# Side-chain swaps in a minibinder against a chorismate mutase domain

A surface that mixes exposed nonpolar groups with acidic and basic side chains poses a chemical problem: a binder must cover the former without stranding the latter away from water. The chorismate mutase domain of the bifunctional chorismate mutase/prephenate dehydratase from Pseudomonas aeruginosa presented such a site to a 90-residue helical minibinder.

Target sequence: MADQDQLKALRLRIDSLDEKLLELISERARCAQDVARVKTQTLGEGEAPVFYRPEREAWVLKHIMQLNKGPLDNEEVARLFREIMSSCLALEQPLK

Starting binder: NDDPEISEEDAKILLMVLVSPYERIKRSGLATAYNIRIVRHLKRHLRRLMRRLPADLVELKRRSRELMRAYDELERELEEEYEAERRAAA

A model of the two together, with the target as the first chain:
Amino acid sequence: MADQDQLKALRLRIDSLDEKLLELISERARCAQDVARVKTQTLGEGEAPVFYRPEREAWVLKHIMQLNKGPLDNEEVARLFREIMSSCLALEQPLK
Amino acid sequence: NDDPEISEEDAKILLMVLVSPYERIKRSGLATAYNIRIVRHLKRHLRRLMRRLPADLVELKRRSRELMRAYDELERELEEEYEAERRAAA
């Protein structure tokens, strides 16, 4: 009885955390779209910029790994952040 | 060569970052002009990394050369498919 109540409470907490993660990822994605808009205005007409900056991404990953206190190790945290950055960068491409 | 030498830690991270787009583009298989530009852009960055690697980082130099060859092949594959799609559409 009490073990099932604890499991239910943990599931609800995880669901709430997943909703917050979605909100943060969505806000980051909107920022990436804003970056693309600003860069397009700066570069002028007719050129689609390449927004990928490997040195900047390496800096971000190093920074996040230095802040990481677990329980996920640095390899897993780096993998997760690379996926987020790659997905947001895809929004900076021209539409099909 | 005016580029400053890179630490082993920073080089490992930068190489890890440069590997990720290869896998994404290879898996998708989309031969778009944008993806070809991305591959060319990444090759420029990888070339710069290779110039910055200290001579004693033999394994990282080997891995960087392997990645460059993979990107050369991917660029050729994308360009061939892109041209084939253009000819089919004409």

All structures and binding effects described here were computed, not measured. Each mutant was made from the working design, the best binder up to that point, and swapped residues always belong to the binder.

## P21K/L30G

P21, in helix 1, rested against target Y52, while loop residue L30 had no lasting contact. Owing to P21K/L30G, the modelled complex strengthened greatly, and this mutant became the working design. K21 retained Y52, formed a salt bridge with target E57 and hydrogen-bonded to target S86. These bonds, relief of a helical proline or a more flexible loop could each have contributed.

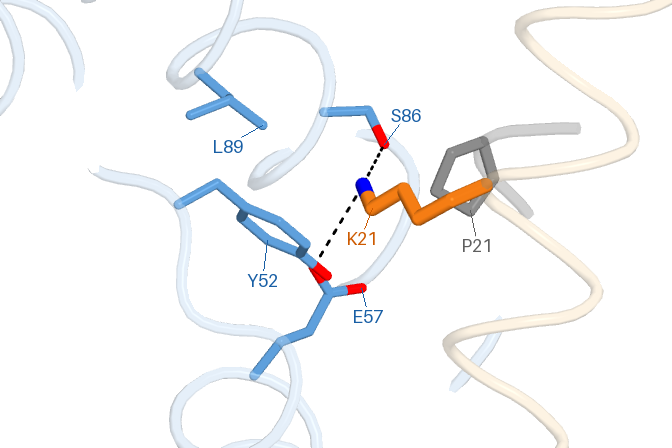
P21K beside target Y52, E57, S86 and L89, with the old side chain gray, the new one orange and target residues blue. Here and below, any dashes link polar atoms that lie close in one sampled model; the description keeps to bonds found in a majority of the models.

## I13F/Y34T

I13 in helix 1 touched target A58, K62 and M65, and Y34 in helix 2 touched target Q93 and L95. After I13F/Y34T, predicted affinity was far lower. F13 additionally reached target L61, but T34 lost steady contact. Threonine was probably too short, although the bulk of F13 may also have mattered.

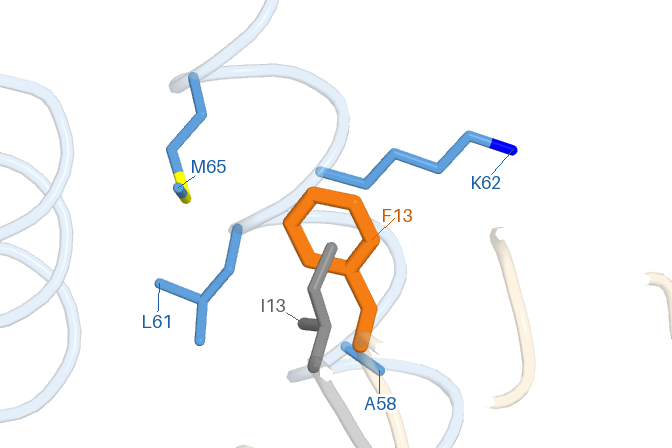
I13F beside target A58, L61, K62 and M65.

## K21N/R37K

K21 engaged target Y52, E57 and S86, while R37 in helix 2 engaged target E47, V50 and the A48 backbone. Once K21N/R37K was considered, binding was expected to stay level with the working design, which was retained. N21 kept only Y52, and K37 lost E47. Both salt bridges therefore seemed dispensable, suggesting that the earlier gain owed more to proline removal or L30G.

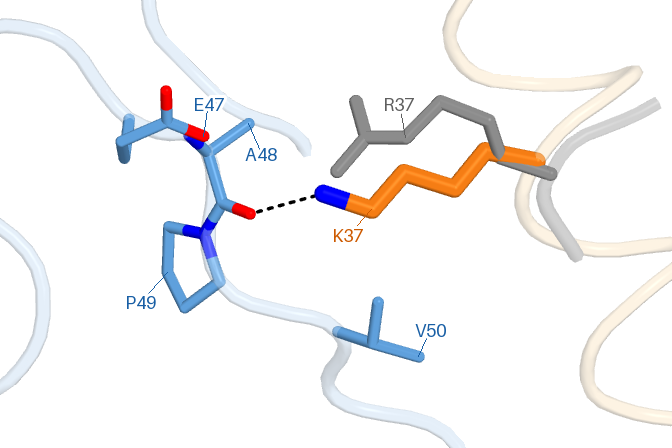
R37K beside target E47, A48, P49 and V50.

## I13F/L14I/H45K

I13 lay against target A58, K62 and M65, neighbouring L14 against target P54, E55 and A58, and H45 in helix 2 against P54 and E55. Predicted affinity following I13F/L14I/H45K turned out far lower. The binder could not be placed reliably, so contacts offered no explanation.

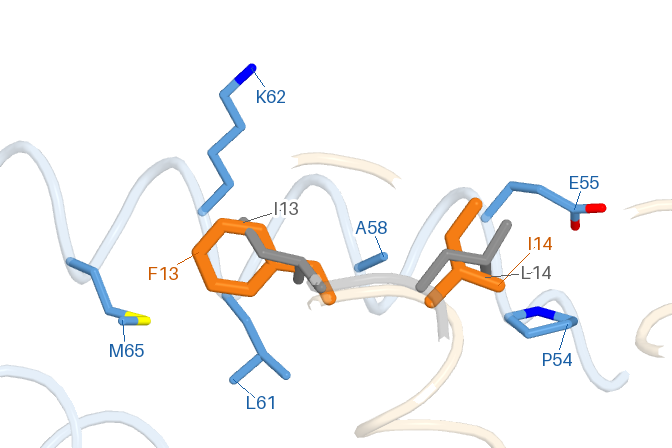
I13F and L14I with target P54, E55, A58, L61, K62 and M65.

## L14W/H45Y

L14 and H45 converged on target P54 and E55, with H45 hydrogen-bonded to the latter. Owing to L14W/H45Y, the complex was predicted to weaken sharply. No dependable binding geometry emerged, though two larger rings may have crowded this shared patch.

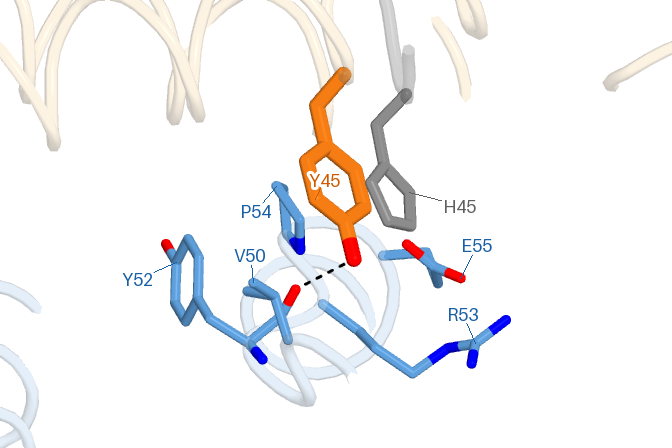
H45Y with target V50, Y52, R53, P54 and E55.

## D2E/R37K

Loop residue D2 had no steady partner, whereas R37 paired with target E47. After D2E/R37K, computed affinity was about the same, and the working design stood. K37 still held target V50 and the A48 backbone, which apparently sufficed without the salt bridge.

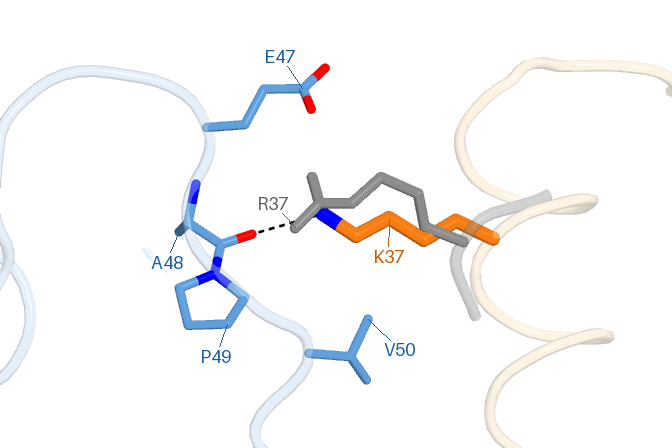
R37K against target E47, A48, P49 and V50.

## S20D/G29N/M68L

S20 in helix 1 only grazed target R82, and neither loop residue G29 nor M68 in helix 3 made steady contact. Once S20D/G29N/M68L was considered, binding was expected to increase, making this the working design. D20 formed a salt bridge with R82, while binder K21 lost its bond to target S86. Charge pairing was the likeliest benefit, though it was not isolated.

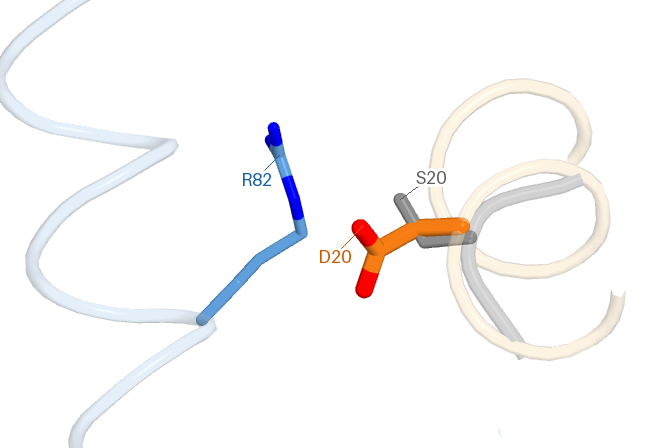
S20D beside target R82.

## V17W/R37K/H41Y

V17 in helix 1 sat against target P54, E57 and A58. In helix 2, R37 and H41 touched target V50 and bonded to the target backbone at A48 and Y52, respectively. Predicted affinity following V17W/R37K/H41Y turned out far lower. No reliable arrangement was found. Since R37K had been tolerated, crowding by one or both new rings was plausible.

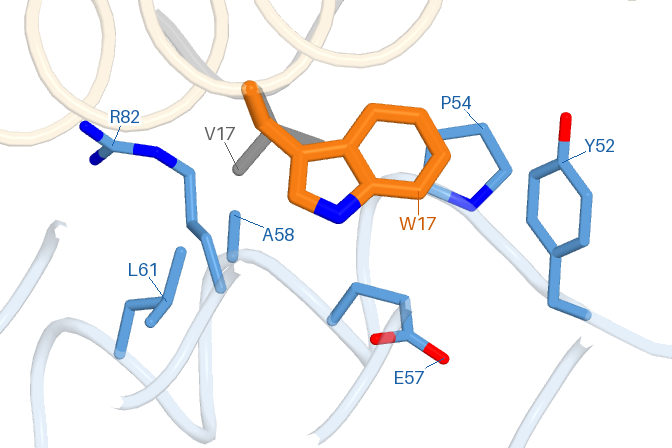
V17W with target Y52, P54, E57, A58, L61 and R82.

## D20E/T32D

D20 paired with target R82, and loop residue T32 leaned on target K96. Owing to D20E/T32D, the modelled complex weakened. E20 lost the salt bridge, bonded to target S86 and approached the like charge of target E57, while D32 scarcely reached K96. The extra methylene of glutamate may have carried its charge into a repulsive position.

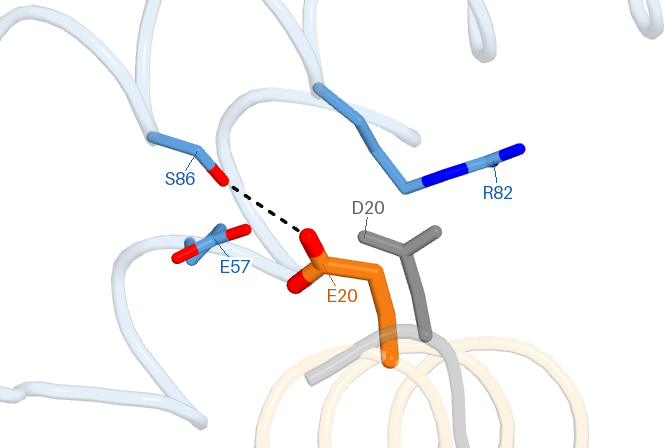
D20E with target E57, R82 and S86.

## K21N/R24H

In helix 1, K21 and R24 formed salt bridges with target E57 and E83, respectively. After K21N/R24H, predicted affinity was slightly lower. N21 hydrogen-bonded to E57, while H24 bonded to target Y52 and touched target A90. These neutral interactions perhaps compensated for much of the lost charge pairing.

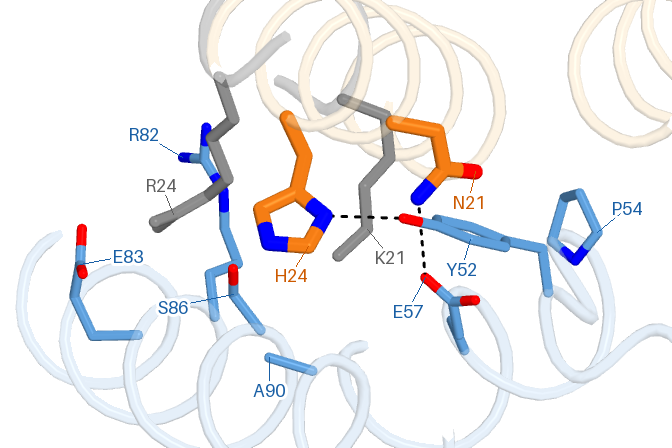
K21N and R24H with target Y52, P54, E57, R82, E83, S86 and A90.

## D20S/T32V

D20 held target R82, and T32 touched target K96. Once D20S/T32V was considered, binding was expected to decrease relative to the working design. V32 preserved its contact, but S20 merely brushed R82. The missing salt bridge was the likelier cause, although a cost from valine could not be excluded.

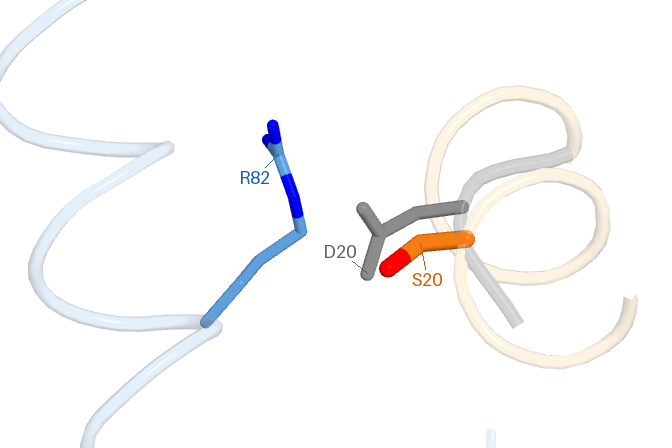
D20S beside target R82.

## K21R/R24H/R37K

K21, R24 and R37 paired with target E57, E83 and E47, respectively. Computed affinity following K21R/R24H/R37K turned out lower. R21 lay against target Y52, S86 and L89, H24 hardly reached S86, and K37 kept target A48 and V50. Losing these salt bridges together may have outweighed the wider packing of arginine.

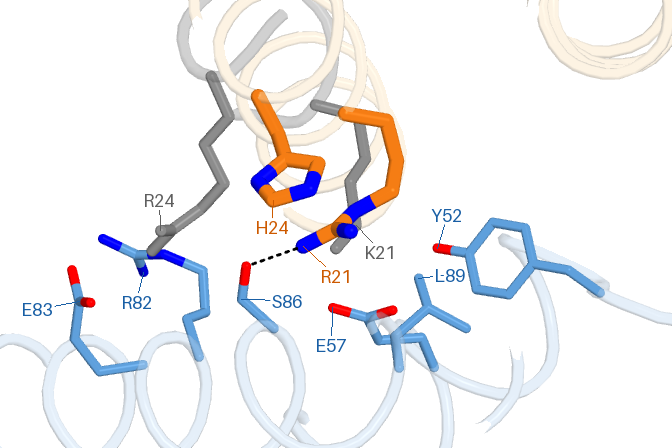
K21R and R24H with target Y52, E57, R82, E83, S86 and L89.

## D10W/L14H

D10 in helix 1 formed a salt bridge with target K62, and L14 covered target P54, E55 and A58. Owing to D10W/L14H, the predicted complex weakened greatly. W10 spread over target A58, W59 and K62, H14 lost P54, and binder K21 lost its pairing with target E57. The added aromatic surface apparently could not replace the charge pairs and the fit of leucine.

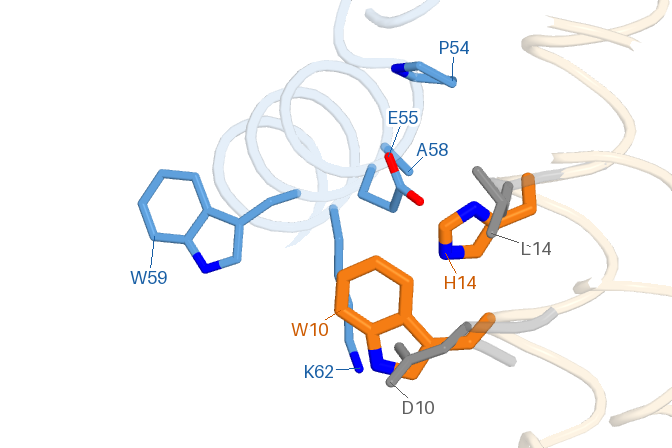
L14H and D10W with target P54, E55, A58, W59 and K62.

## K21A/R37K

K21 touched target Y52 and paired with E57, while R37 paired with target E47. After K21A/R37K, predicted affinity was lower. A21 kept only Y52, and K37 again lost E47. Because R37K was tolerated elsewhere, alanine was the probable cause, perhaps because it offered no polar group near E57.

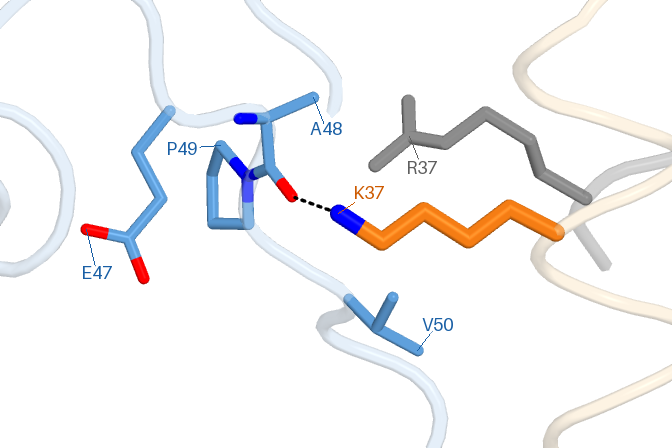
R37K with target E47, A48, P49 and V50.

## D20S/R24H

D20 and R24 complemented the adjacent target charges R82 and E83. Once D20S/R24H was considered, binding was expected to decrease slightly. Both salt bridges vanished, but H24 bonded to the backbone of target S86 and touched A90, and binder K21 regained S86. These contacts may have cushioned the loss.

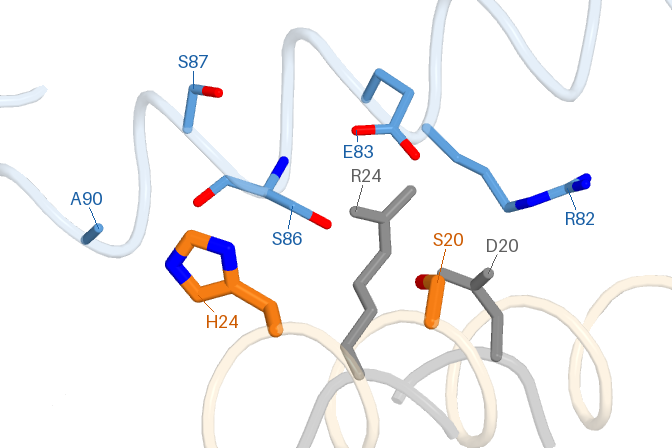
R24H and D20S with target R82, E83, S86, S87 and A90.

## R37K/L57A

R37 engaged target E47, A48 and V50, whereas binder loop residue L57 had no steady partner. Predicted affinity following R37K/L57A turned out essentially unchanged, and neither swap was kept. K37 preserved the A48 backbone bond and V50 contact, again suggesting that the E47 pairing added little.

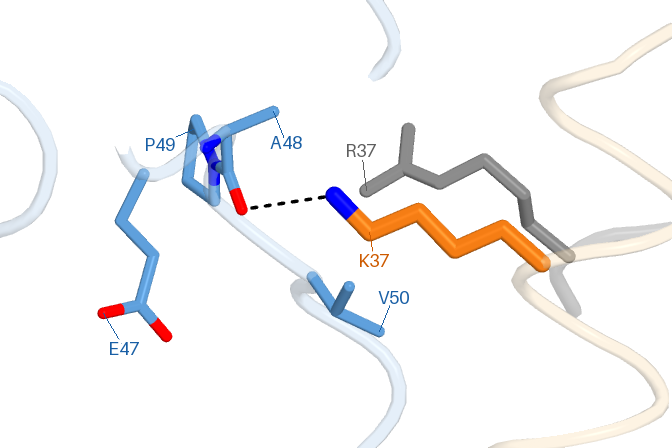
R37K near target E47, A48, P49 and V50.

## D20E/T32Y/H41I

D20 paired with target R82, T32 touched target K96, and H41 touched target V50 while bonding to the Y52 backbone. Owing to D20E/T32Y/H41I, the modelled complex weakened severely. E20 lost its salt bridge and approached target E83, Y32 left K96, and I41 kept only V50. Charge repulsion and the inability of isoleucine's side chain to hydrogen-bond could both have contributed.

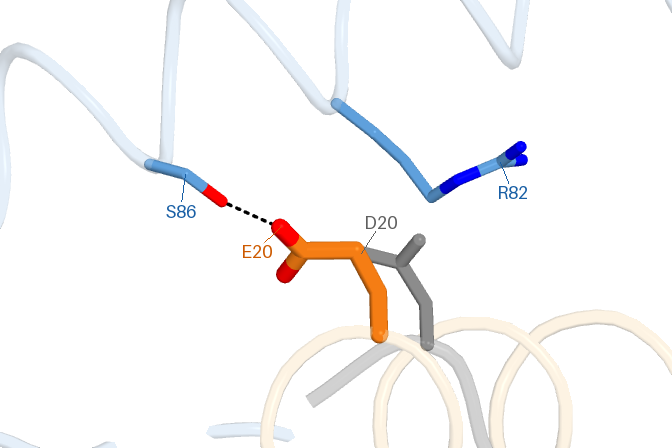
D20E with target R82 and S86.

## I38V/R63E

I38 in helix 2 rested on target V50, while R63 in helix 3 made no lasting contact. After I38V/R63E, predicted affinity was slightly higher, and this mutant became the working design. V38 touched both V50 and target Y52, and binder Y34 and H41 gained packing against V50 and Y52, respectively. The smaller side chain may have let the helix settle closer, although R63E could have acted indirectly.

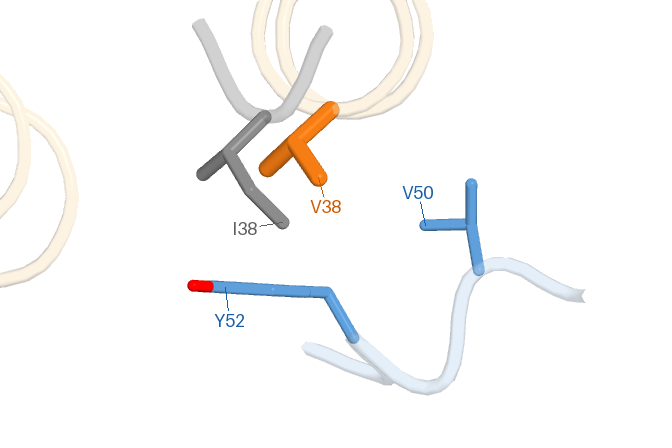
I38V beside target V50 and Y52.

## K21F/V38W

K21 contacted target Y52 and E57, and V38 contacted target V50 and Y52. Once K21F/V38W was considered, binding was expected to fall far below that of the working design. F21 shifted to target P54 and L89, and W38 to target F51, L89 and Q93. Both left Y52, suggesting that the rings were too large for the original fit.

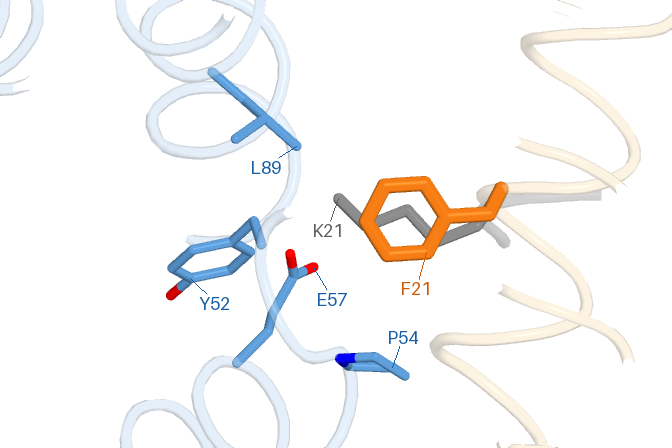
K21F with target Y52, P54, E57 and L89.

## The final design and the preferences of the site

The best design overall came from the I38V/R63E mutant and carried S20D/P21K/G29N/L30G/I38V/R63E/M68L. It was predicted to bind far better than the starting binder, with moderate confidence in its interface.

Final binder: NDDPEISEEDAKILLMVLVDKYERIKRSNGATAYNIRVVRHLKRHLRRLMRRLPADLVELKRESRELLRAYDELERELEEEYEAERRAAA

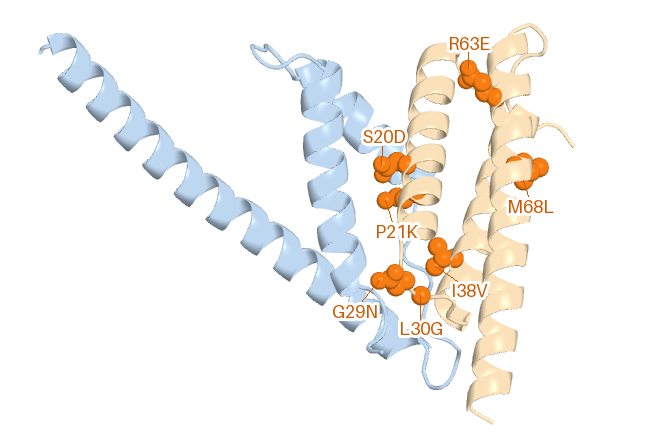
The final complex, with the target pale blue, the binder pale orange and side chains that differ from the start as orange spheres.

The predictions favored an interface carried by two helices. On helix 1, aliphatic I13, L14, V17 and L18 covered the target surface around P54, A58 and M65. Flanking them, binder D10, D20, K21 and R24 met the opposite charges of target K62, R82, E57 and E83. Designs with aspartate at position 20 fared better than those with serine or glutamate. Position 21 favored lysine, with asparagine close behind, and histidine at position 24 appeared to cost little.

On helix 2, the favored arrangement placed aromatic Y34 near target Q93, arginine or lysine at position 37 against the target A48 backbone, and compact V38 against target V50 and Y52, with binder L42 alongside. Binder H41 and H45 supplied hydrogen bonds to the target's Y52 backbone and E55.

The predictions disfavored mutants that put larger aromatic groups into this interface, shortened Y34 or removed the hydrogen bond of H41. Since every mutant combined swaps, these preferences remained inferences, but together they pointed to modest nonpolar side chains at the centre and polar partners of suitable length around them.